# Reading an antibody interface on subtilisin inhibitor 1

A phenylalanine, flanked by an aspartate and an arginine, stands in a loop of subtilisin inhibitor 1, a protein from flowering plants. The binder facing it is an antibody Fv made of VH and VL, and numbering runs sequentially along each chain.

Target: MAEEKQQGSISPQELASPTKTRWPELVGVSADEAEKKIKEDMPDAHIQVVPPNTPVTLDFRFNRVRLFVDESNKVIEAPTIG

Starting design: VH: QVQLVQSGAEVKKPGSSVKVSCKASGGSIRNYLISWVRQAPGQGLEWMGWIVAKLSMTNYAQKFQGRVIITADESSNTAYMELNSLKSEDTAVYYCAKLMELEDDDGETTFYAILDIWGQGTMVTVSS VL: DIVLTQTPLSLPVSLGDQASISCRSSQSNPLSNVDSSLHWYLQKPGQSPKLLIYKASNRFSGVPDRFSGSGSGTDFTLKISRVEAEDLGVYFCSQDTYSYRLTFGAGTKLELK

A model of the two together, with the target as the first chain:
């Protein structure tokens, strides 16, 4: 079935900046499950899984969410846009 | 050409607060990441924090956590740095600076911790 | 925390000299990210700092080609092939690392003999 779009109606997310920038509820969640949840909120997100003791550059991208994980592949700090 | 113009010099008493403004021209502050750096007289540069203006996301140096508040106002195209509980050691020139943006291979804009445009600086003197 | 050690702290020169300024990072930070995270600024007397070199070796727009940056790992160098009067001032290196920290070296003052 084709999805029907409302003509003349604009959702707040389509007109405004992302309203959600952090996912603190995902601490302790597996990287795979965390990615799924983030993409539910932000479908165009680029997910970068960062292994333990792996350095990253101090840069910022509006479309990126880094997942810092432990050796069991569990998220160790709140994912954040950046 | 982007420019950052800061508010004028201030003289403050210990225990008070200061709020320095940084007005952007030649572009919208919404599209920038703004860093604040200070320099005590005769000393080097000390990073204080930065804001992603579009998202109102901030990151503060540990030394200033709890005393510094960085904000941005899109309607006035201005960023602000407020430093509370001032001490004589806070006497310094305070700079705002824009993070450099580059378009990466995937066509997306990336902001680097490289300060390409600086404001002229604001002298804040804290004395009894 | 990263400590950036600049040497020398003062570099007296004559106009036309070649100048060389070192920046050493205390961070055994990994690998190629250290190279891409080191930058150079010049602060002329009475002015705000201005970007010279980014990511170790890239000259910023408008910076003369007598300025060059090099280095890798923990050891980085800024060279001026032929010092001119407008090159006098204090040179700062900076490095950014994980956790969004930005650190500056103490500075090297390039001054006339």
């Amino acid at each position: 079935m084709a999805e029907e779009k409302q003509q003349g109606s604009i959702s707040p997310q389509e007109l405004a900046s992302p309203t959600k920038t952090r996912w603190p509820e995902l601490v302790g969640v597996s990287a795979d499950e965390a990615e799924k949840k983030i993409k539910e909120d932000m479908p165009d997100a680029h997910i970068q899984v960062v292994p333990p003791n792996t350095p990253v550059t101090l840069d910022f991208r509006f479309n990126r969410v880094r997942l810092f994980v432990d050796e069991s592949n569990k998220v160790i700090e709140a994912p954040t846009i950046g | 050409q982007v420019q950052l113009v800061q508010s004028g010099a201030e003289v403050k008493k210990p225990g008070s607060s200061v709020k320095v403004s940084c007005k952007a021209s030649g572009g919208s502050i919404r599209n920038y990441l703004i860093s604040w750096v200070r320099q005590a007289p005769g000393q080097g540069l000390e990073w204080m924090g930065w804001i992603v203006a579009k998202l109102s996301m901030t990151n503060y140096a540990q030394k200033f956590q709890g005393r510094v508040i960085i904000t941005a106002d899109e309607s006035s195209n201005t960023a602000y740095m407020e430093l509370n509980s001032l001490k004589s050691e806070d006497t310094a020139v305070y700079y705002c600076a824009k993070l450099m943006e580059l378009e990466d291979d995937d066509g997306e804009t990336t902001f680097y911790a490289i300060l390409d445009i600086w404001g002229q600086g604001t002298m804040v003197t804290v004395s009894s | 925390d990263i400590v950036l050690t600049q040497t020398p702290l003062s570099l007296p020169v004559s106009l036309g000299d070649q100048a060389s300024i070192s920046c050493r990072s205390s961070q055994s930070n990994p690998l190629s990210n250290v190279d891409s995270s080191l930058h150079w600024y010049l602060q002329k007397p009475g002015q705000s700092p201005k970007l010279l070199i980014y990511k170790a070796s890239n000259r910023f727009s408008g910076v003369p080609d007598r300025f060059s940056g090099s280095g890798s790992g923990t050891d980085f160098t800024l060279k001026i092939s032929r010092v001119e009067a407008e090159d006098l001032g204090v040179y700062f290196c900076s490095q950014d690392t994980y956790s969004y920290r930005l650190t500056f070296g103490a500075g090297t003052k390039l001054e006339l003999k």

Every structure and outcome here comes from a model's prediction, with no assay behind it. At the start, VH surrounds target Phe60 and Phe62 and pairs with Arg61, while VL reaches target Val56, Arg66, Phe68 and Glu77. Each variant is built on the best design so far, the incumbent, and compared with it.

## CDR-H3 and the VL loops

Q: What does changing VH phenylalanine 111 to aspartate, with VL proline 30 to valine, do to predicted affinity?

A: It lowers it. In CDR-H3, Asp111 keeps the backbone hydrogen bond to target Phe60 but loses the old ring's packing on Phe60 and Phe62. VL position 30 gives up only a faint touch on target Pro55, and VH Glu108 gains a salt bridge to Arg61. A charge beside aromatic rings is the likely problem, though neither change is tested alone.

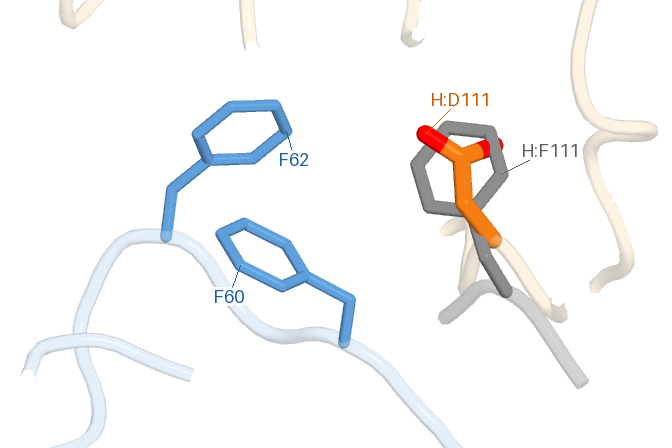
VH phenylalanine 111 to aspartate near target Phe60 and Phe62, with the old side chain gray, the new one orange and target residues blue. Dashes in these pictures mark polar contacts in a single prediction; some don't hold up in repeat predictions, and the text doesn't count them.

Q: Does the VH threonine 110 to valine variant outperform the incumbent in modelled binding?

A: Yes, and it becomes the incumbent. Valine still packs on target Asp59 and Arg61, while lacking threonine's hydrogen bond to Arg61. VH Glu108 replaces Asp106 as that arginine's salt-bridge partner, and VL Asp35 gains contact with target Thr57 and a hydrogen bond to the Leu58 backbone. Shape may matter more here than the hydroxyl.

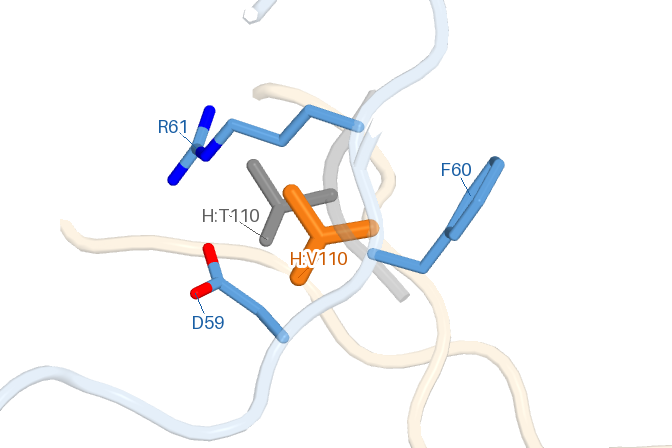
VH threonine 110 to valine beside target Asp59, Phe60 and Arg61.

Q: Would VL serine 32 to alanine make a stronger or a weaker predicted binder?

A: Neither; it seems equivalent, so serine stays. Both small side chains pack on target Leu58 from CDR-L1, and a leucine offers a hydroxyl little to work with.

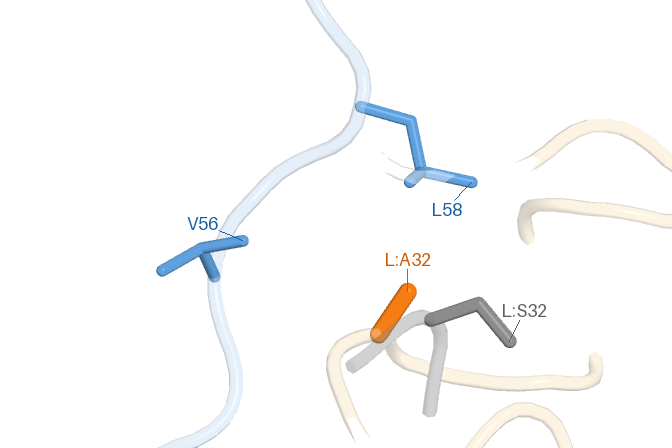
VL serine 32 to alanine near target Val56 and Leu58.

Q: Is computed binding better after changing VL threonine 97 to aspartate and serine 99 to tyrosine?

A: Better, yes, and both changes are carried forward. In CDR-L3, Ser99 has no steady contact, whereas the longer tyrosine packs on target Glu77 and hydrogen-bonds to it. Position 97 only brushes target Leu58 either way, and VL Tyr100 takes up packing on Leu58 as VL Asp35 loses it. The pairing leaves the credit unassigned.

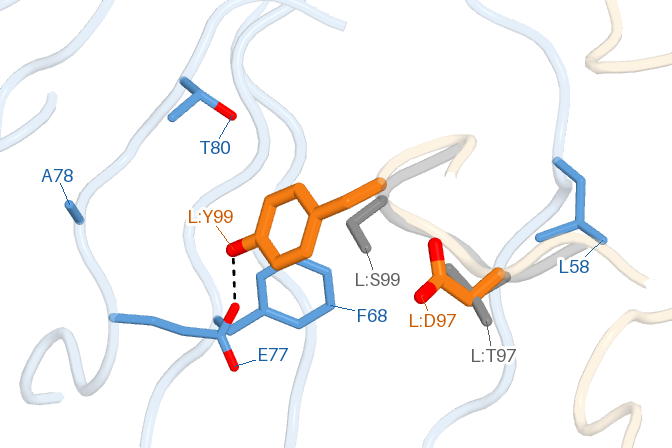
VL serine 99 to tyrosine and threonine 97 to aspartate, with target Leu58, Phe68, Glu77, Ala78 and Thr80.

## The VH leucines

Q: What happens to predicted affinity when VH leucine 33 and leucine 55 both change to isoleucine?

A: Nothing meaningful, and the leucines stay. Position 33 in CDR-H1 still packs on target Phe60. Position 55 in CDR-H2 keeps target Thr21 and Ile81 but loses Phe62, while VL Leu31 gains a backbone hydrogen bond to Val56. Similar size and greasiness seem enough for this pair.

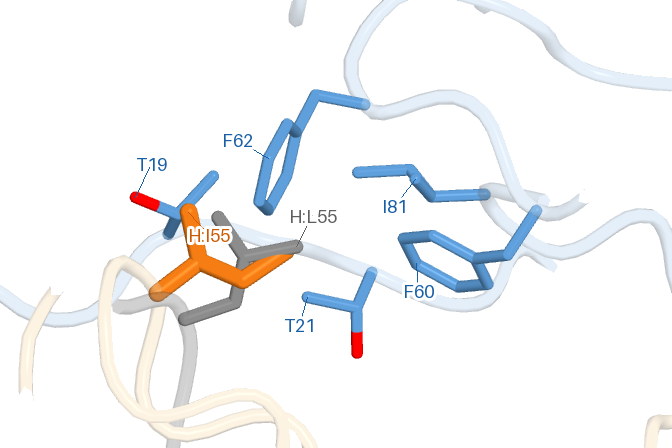
VH leucine 55 to isoleucine among target Thr21, Phe60, Phe62 and Ile81.

## CDR-L3 and CDR-L1

Q: Does changing VL tyrosine 98 to alanine and tyrosine 100 to glutamate beat the incumbent in modelled binding?

A: No, it underperforms. Tyr98 packs on target Val56, Phe68 and Glu77 and hydrogen-bonds to Glu77. Tyr100 covers target Leu58, Asp59, Phe60 and Gly82, bonding to the backbones of Asp59 and Gly82. Their replacements merely graze the target, the pose shifts, and VH Glu108 loses its salt bridge. Lost ring surface probably hurts, and glutamate may also be repelled by Asp59.

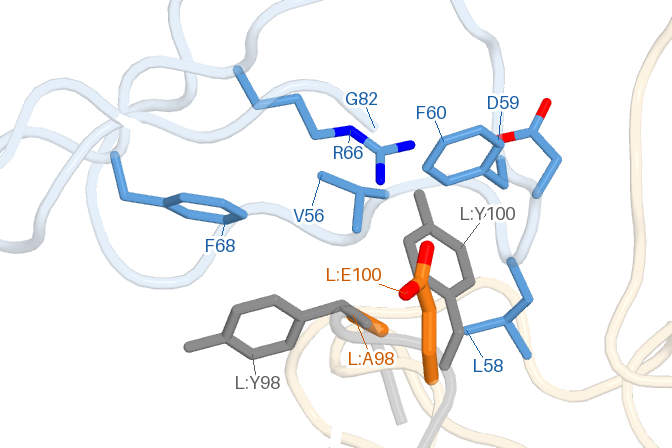
VL tyrosine 100 to glutamate and tyrosine 98 to alanine, with target Val56, Leu58, Asp59, Phe60 and Phe68.

Q: Is the VL aspartate 35 to asparagine variant a stronger or a weaker candidate in the predictions?

A: Neither, so aspartate remains. In this incumbent Asp35 only skims target Thr57 and Leu58, and asparagine has no lasting contact. VL Leu31 picks up a backbone bond to target Val56. The charge at position 35 appears dispensable.

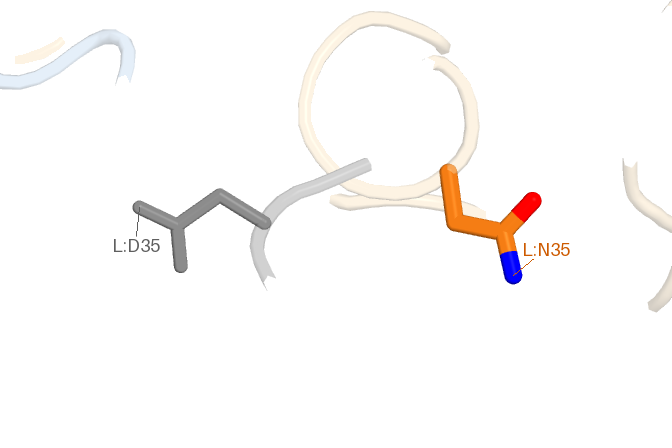
VL aspartate 35 to asparagine, with the old binder laid onto the new pose and no target residue close enough to draw.

Q: Is predicted binding better after changing VL tyrosine 98 to glycine?

A: No, it is worse. Glycine gives up the packing on target Val56, Phe68 and Glu77 and the hydrogen bond to Glu77, leaving a light touch on Leu58. VL Tyr100 also loses its packing on Leu58 and Gly82, although VL Leu31 gains the Val56 backbone bond. This isolates position 98 and suggests that its ring both grips the target and steadies the loop.

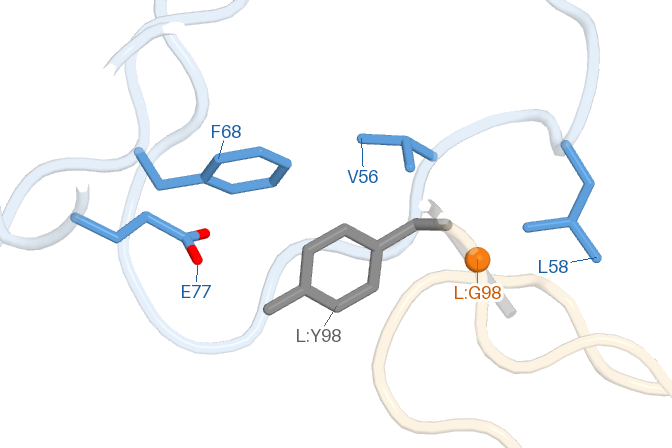
VL tyrosine 98 to glycine near target Val56, Leu58, Phe68 and Glu77.

## Around target Phe60 and Phe62

Q: What does changing VH valine 52 to alanine and phenylalanine 111 to leucine do to computed affinity?

A: It raises it, and both changes join the incumbent. Leu111 keeps the backbone hydrogen bond to target Phe60 and the packing on Phe60 and Phe62. Ala52 draws back to a slight touch on those rings, and VH Leu55 loses target Thr21. Smaller nonpolar side chains might ease crowding, but the contacts do not explain the gain or show which change earns it.

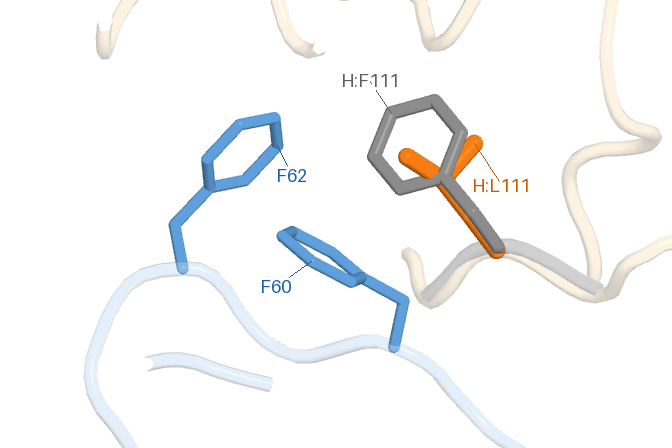
VH phenylalanine 111 to leucine beside target Phe60 and Phe62.

## Along the target's loop

Q: Does the variant with VL leucine 31 to glutamate and serine 36 to histidine outperform the incumbent in predicted binding?

A: No, they perform alike, and neither change is kept. Leu31 lightly touches the target from Pro55 to Leu58, whereas Glu31 makes a backbone hydrogen bond to Val56, which needs no particular side chain. Position 36 loses a faint contact with target Leu58, and VL Tyr99 stops packing on Glu77. Both CDR-L1 positions look peripheral.

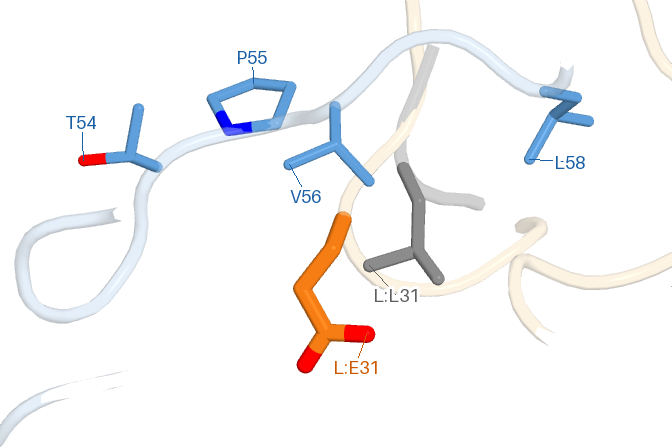
VL leucine 31 to glutamate near target Pro55, Val56 and Leu58.

Q: Would VL tyrosine 100 to valine give a stronger or a weaker modelled binder?

A: Weaker, it seems. Valine keeps target Phe60 but loses Leu58, Gly82 and Asp59, including the bond to the Asp59 backbone. The pose shifts, and VL Tyr98 and Tyr99 lose their hydrogen bonds to target Glu77, despite new packing on Phe60 by VH Trp50 and Leu55. Being hydrophobic is apparently not enough; tyrosine's reach and hydroxyl probably help set the pose.

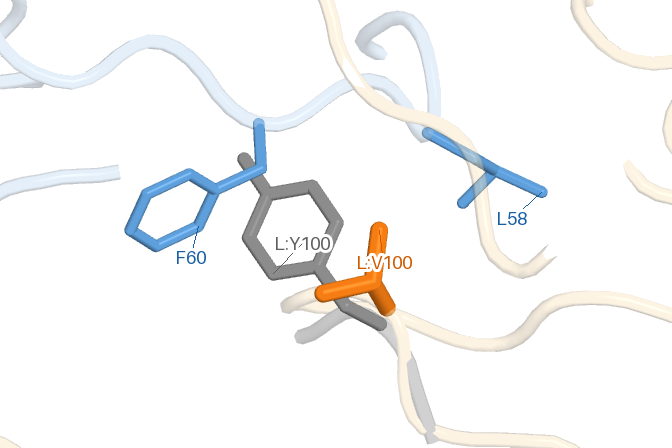
VL tyrosine 100 to valine near target Leu58 and Phe60, with the old binder laid onto the new pose.

Q: Is computed binding better after changing VH aspartate 104 to glutamate?

A: Not better; unchanged, so aspartate stays. Asp104 forms a salt bridge with target Arg61, which the longer glutamate hardly reaches, but VH Asp106 steps in. The acidic residues of CDR-H3 seem able to cover for one another.

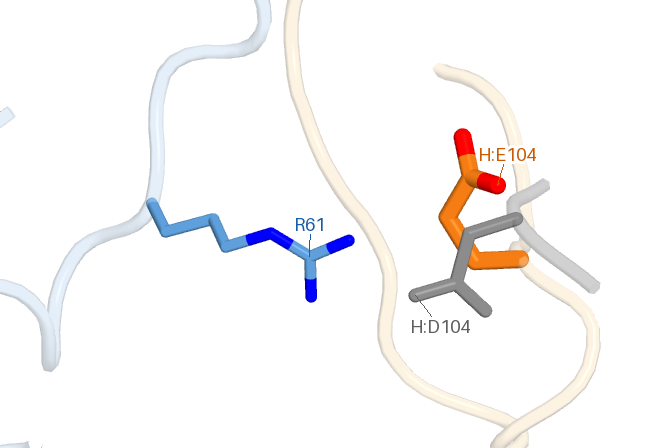
VH aspartate 104 to glutamate beside target Arg61.

## Near target Phe68 and Glu77

Q: What does VL leucine 31 to tyrosine do to predicted affinity?

A: Affinity holds steady in the model, and leucine stays. Where leucine only grazes the target, tyrosine packs on Val56 and Phe68 and makes the Val56 backbone bond. VL Asn33 gains target Pro55, while VL Tyr98 trades packing on Val56 for Glu77. The new ring may partly be taking over surface that is already covered.

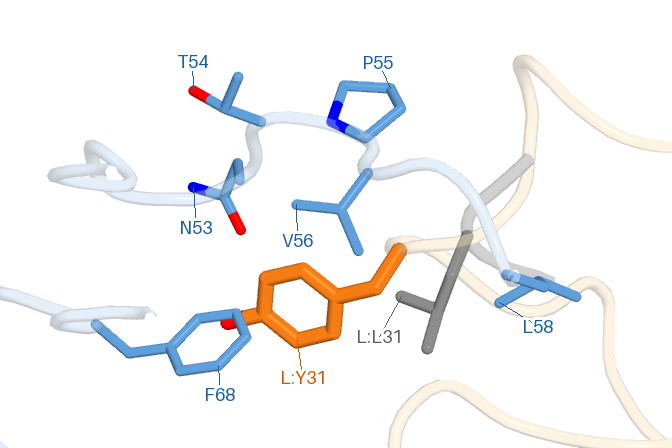
VL leucine 31 to tyrosine near target Pro55, Val56, Leu58 and Phe68.

Q: Does the VL tyrosine 99 to asparagine variant outdo the incumbent in modelled binding?

A: No, they are about level, and tyrosine is retained. Asparagine loses the packing and hydrogen bond with target Glu77 and just brushes Thr80. VL Tyr98 gains packing on Glu77, perhaps compensating. This cautions against crediting Tyr99 alone for the earlier paired gain.

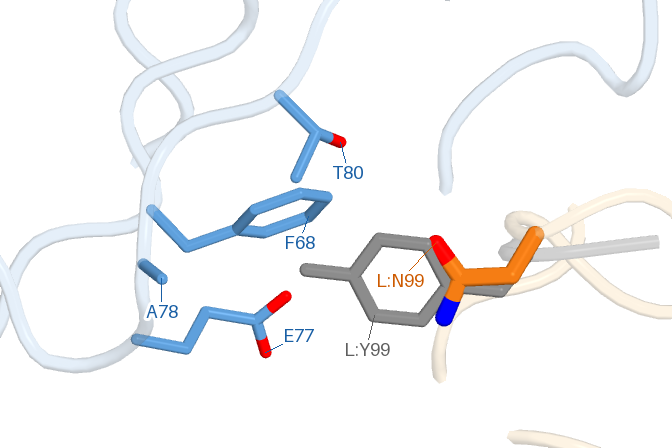
VL tyrosine 99 to asparagine near target Phe68, Glu77, Ala78 and Thr80.

## The three VH loops

Q: Would changing VH leucine 33 to isoleucine and tyrosine 112 to tryptophan make a stronger or a weaker predicted binder?

A: Weaker, it seems. Ile33 keeps target Phe60 but loses Phe62, which Leu33 reaches in this incumbent. Trp112 packs on target Leu58 and Asp59 just as tyrosine does. VH Leu55 regains Thr21, and VL Tyr99 loses its packing on Glu77. Isoleucine's earlier tolerance casts suspicion on the bulkier tryptophan, but the background has changed since, so either could be responsible.

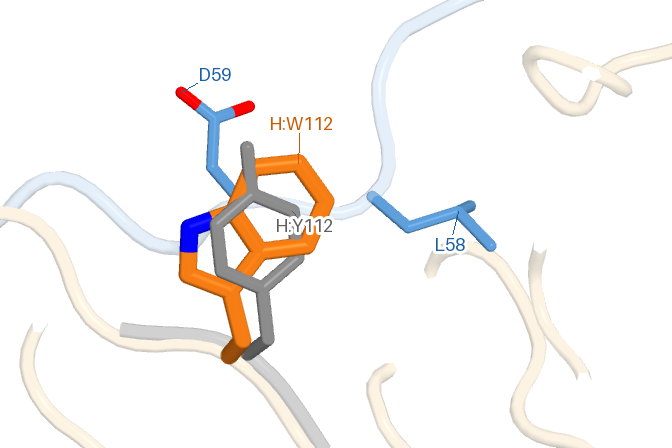
VH tyrosine 112 to tryptophan beside target Leu58 and Asp59.

Q: Is predicted binding better after changing VH leucine 33 to tyrosine and leucine 55 to arginine?

A: No, it is far worse. The leucines together pack on target Phe60, Phe62 and Ile81, and the variant adopts a different pose. Tyr33 lands on target Pro55, Val56 and Leu58, bonding to the Val56 backbone, while Arg55 packs on Phe68 and forms a salt bridge with Glu77. Added bulk, charge or both probably disrupt the original nonpolar fit, and the new contacts do not make up for it.

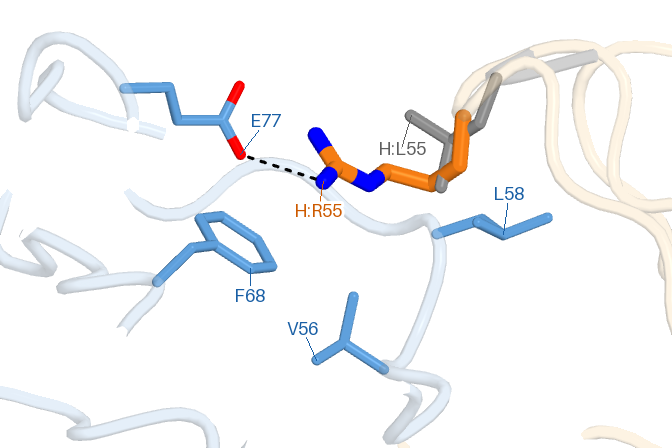
VH leucine 55 to arginine with target Val56, Leu58, Phe68 and Glu77, the old binder laid onto the new pose.

## What this target wants

The best design carries VH valine 52 to alanine, threonine 110 to valine and phenylalanine 111 to leucine, plus VL threonine 97 to aspartate and serine 99 to tyrosine. It is predicted to bind far better than the start, with a confidently modelled interface.

Final design: VH: QVQLVQSGAEVKKPGSSVKVSCKASGGSIRNYLISWVRQAPGQGLEWMGWIAAKLSMTNYAQKFQGRVIITADESSNTAYMELNSLKSEDTAVYYCAKLMELEDDDGETVLYAILDIWGQGTMVTVSS VL: DIVLTQTPLSLPVSLGDQASISCRSSQSNPLSNVDSSLHWYLQKPGQSPKLLIYKASNRFSGVPDRFSGSGSGTDFTLKISRVEAEDLGVYFCSQDDYYYRLTFGAGTKLELK

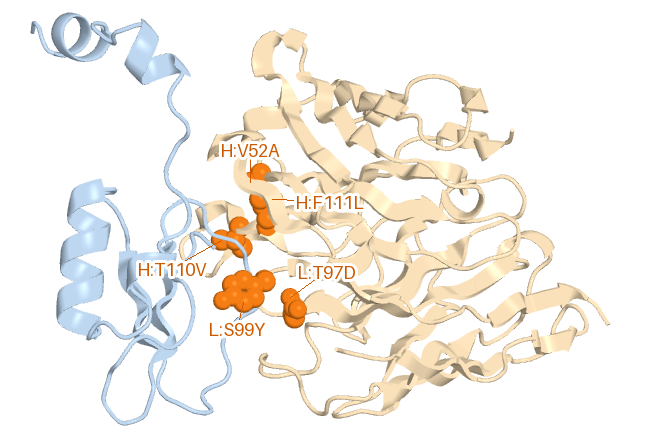
The whole final complex, with the target pale blue, the binder pale orange and side chains that differ from the start as orange spheres.

The predictions favor medium-sized nonpolar side chains around target Phe60, Phe62 and Ile81, supplied by VH Leu33, Leu55, Met57 and Leu111, with a backbone hydrogen bond from position 111 to Phe60. Beside target Arg61 they favor valine over threonine at VH 110, and acidic CDR-H3 residues whose exact pairing can vary.

On VL they favor tyrosine at 98, against target Val56, Phe68 and Glu77, and at 100, along Leu58 to Phe60 and Gly82. VL 99 and the tested positions 31, 32, 35 and 36 look more forgiving.

The predictions argue against shrinking VL Tyr98 or Tyr100. On the evidence of paired changes only, they also discourage charge at VH 111 and added bulk or charge at VH 33, 55 and 112.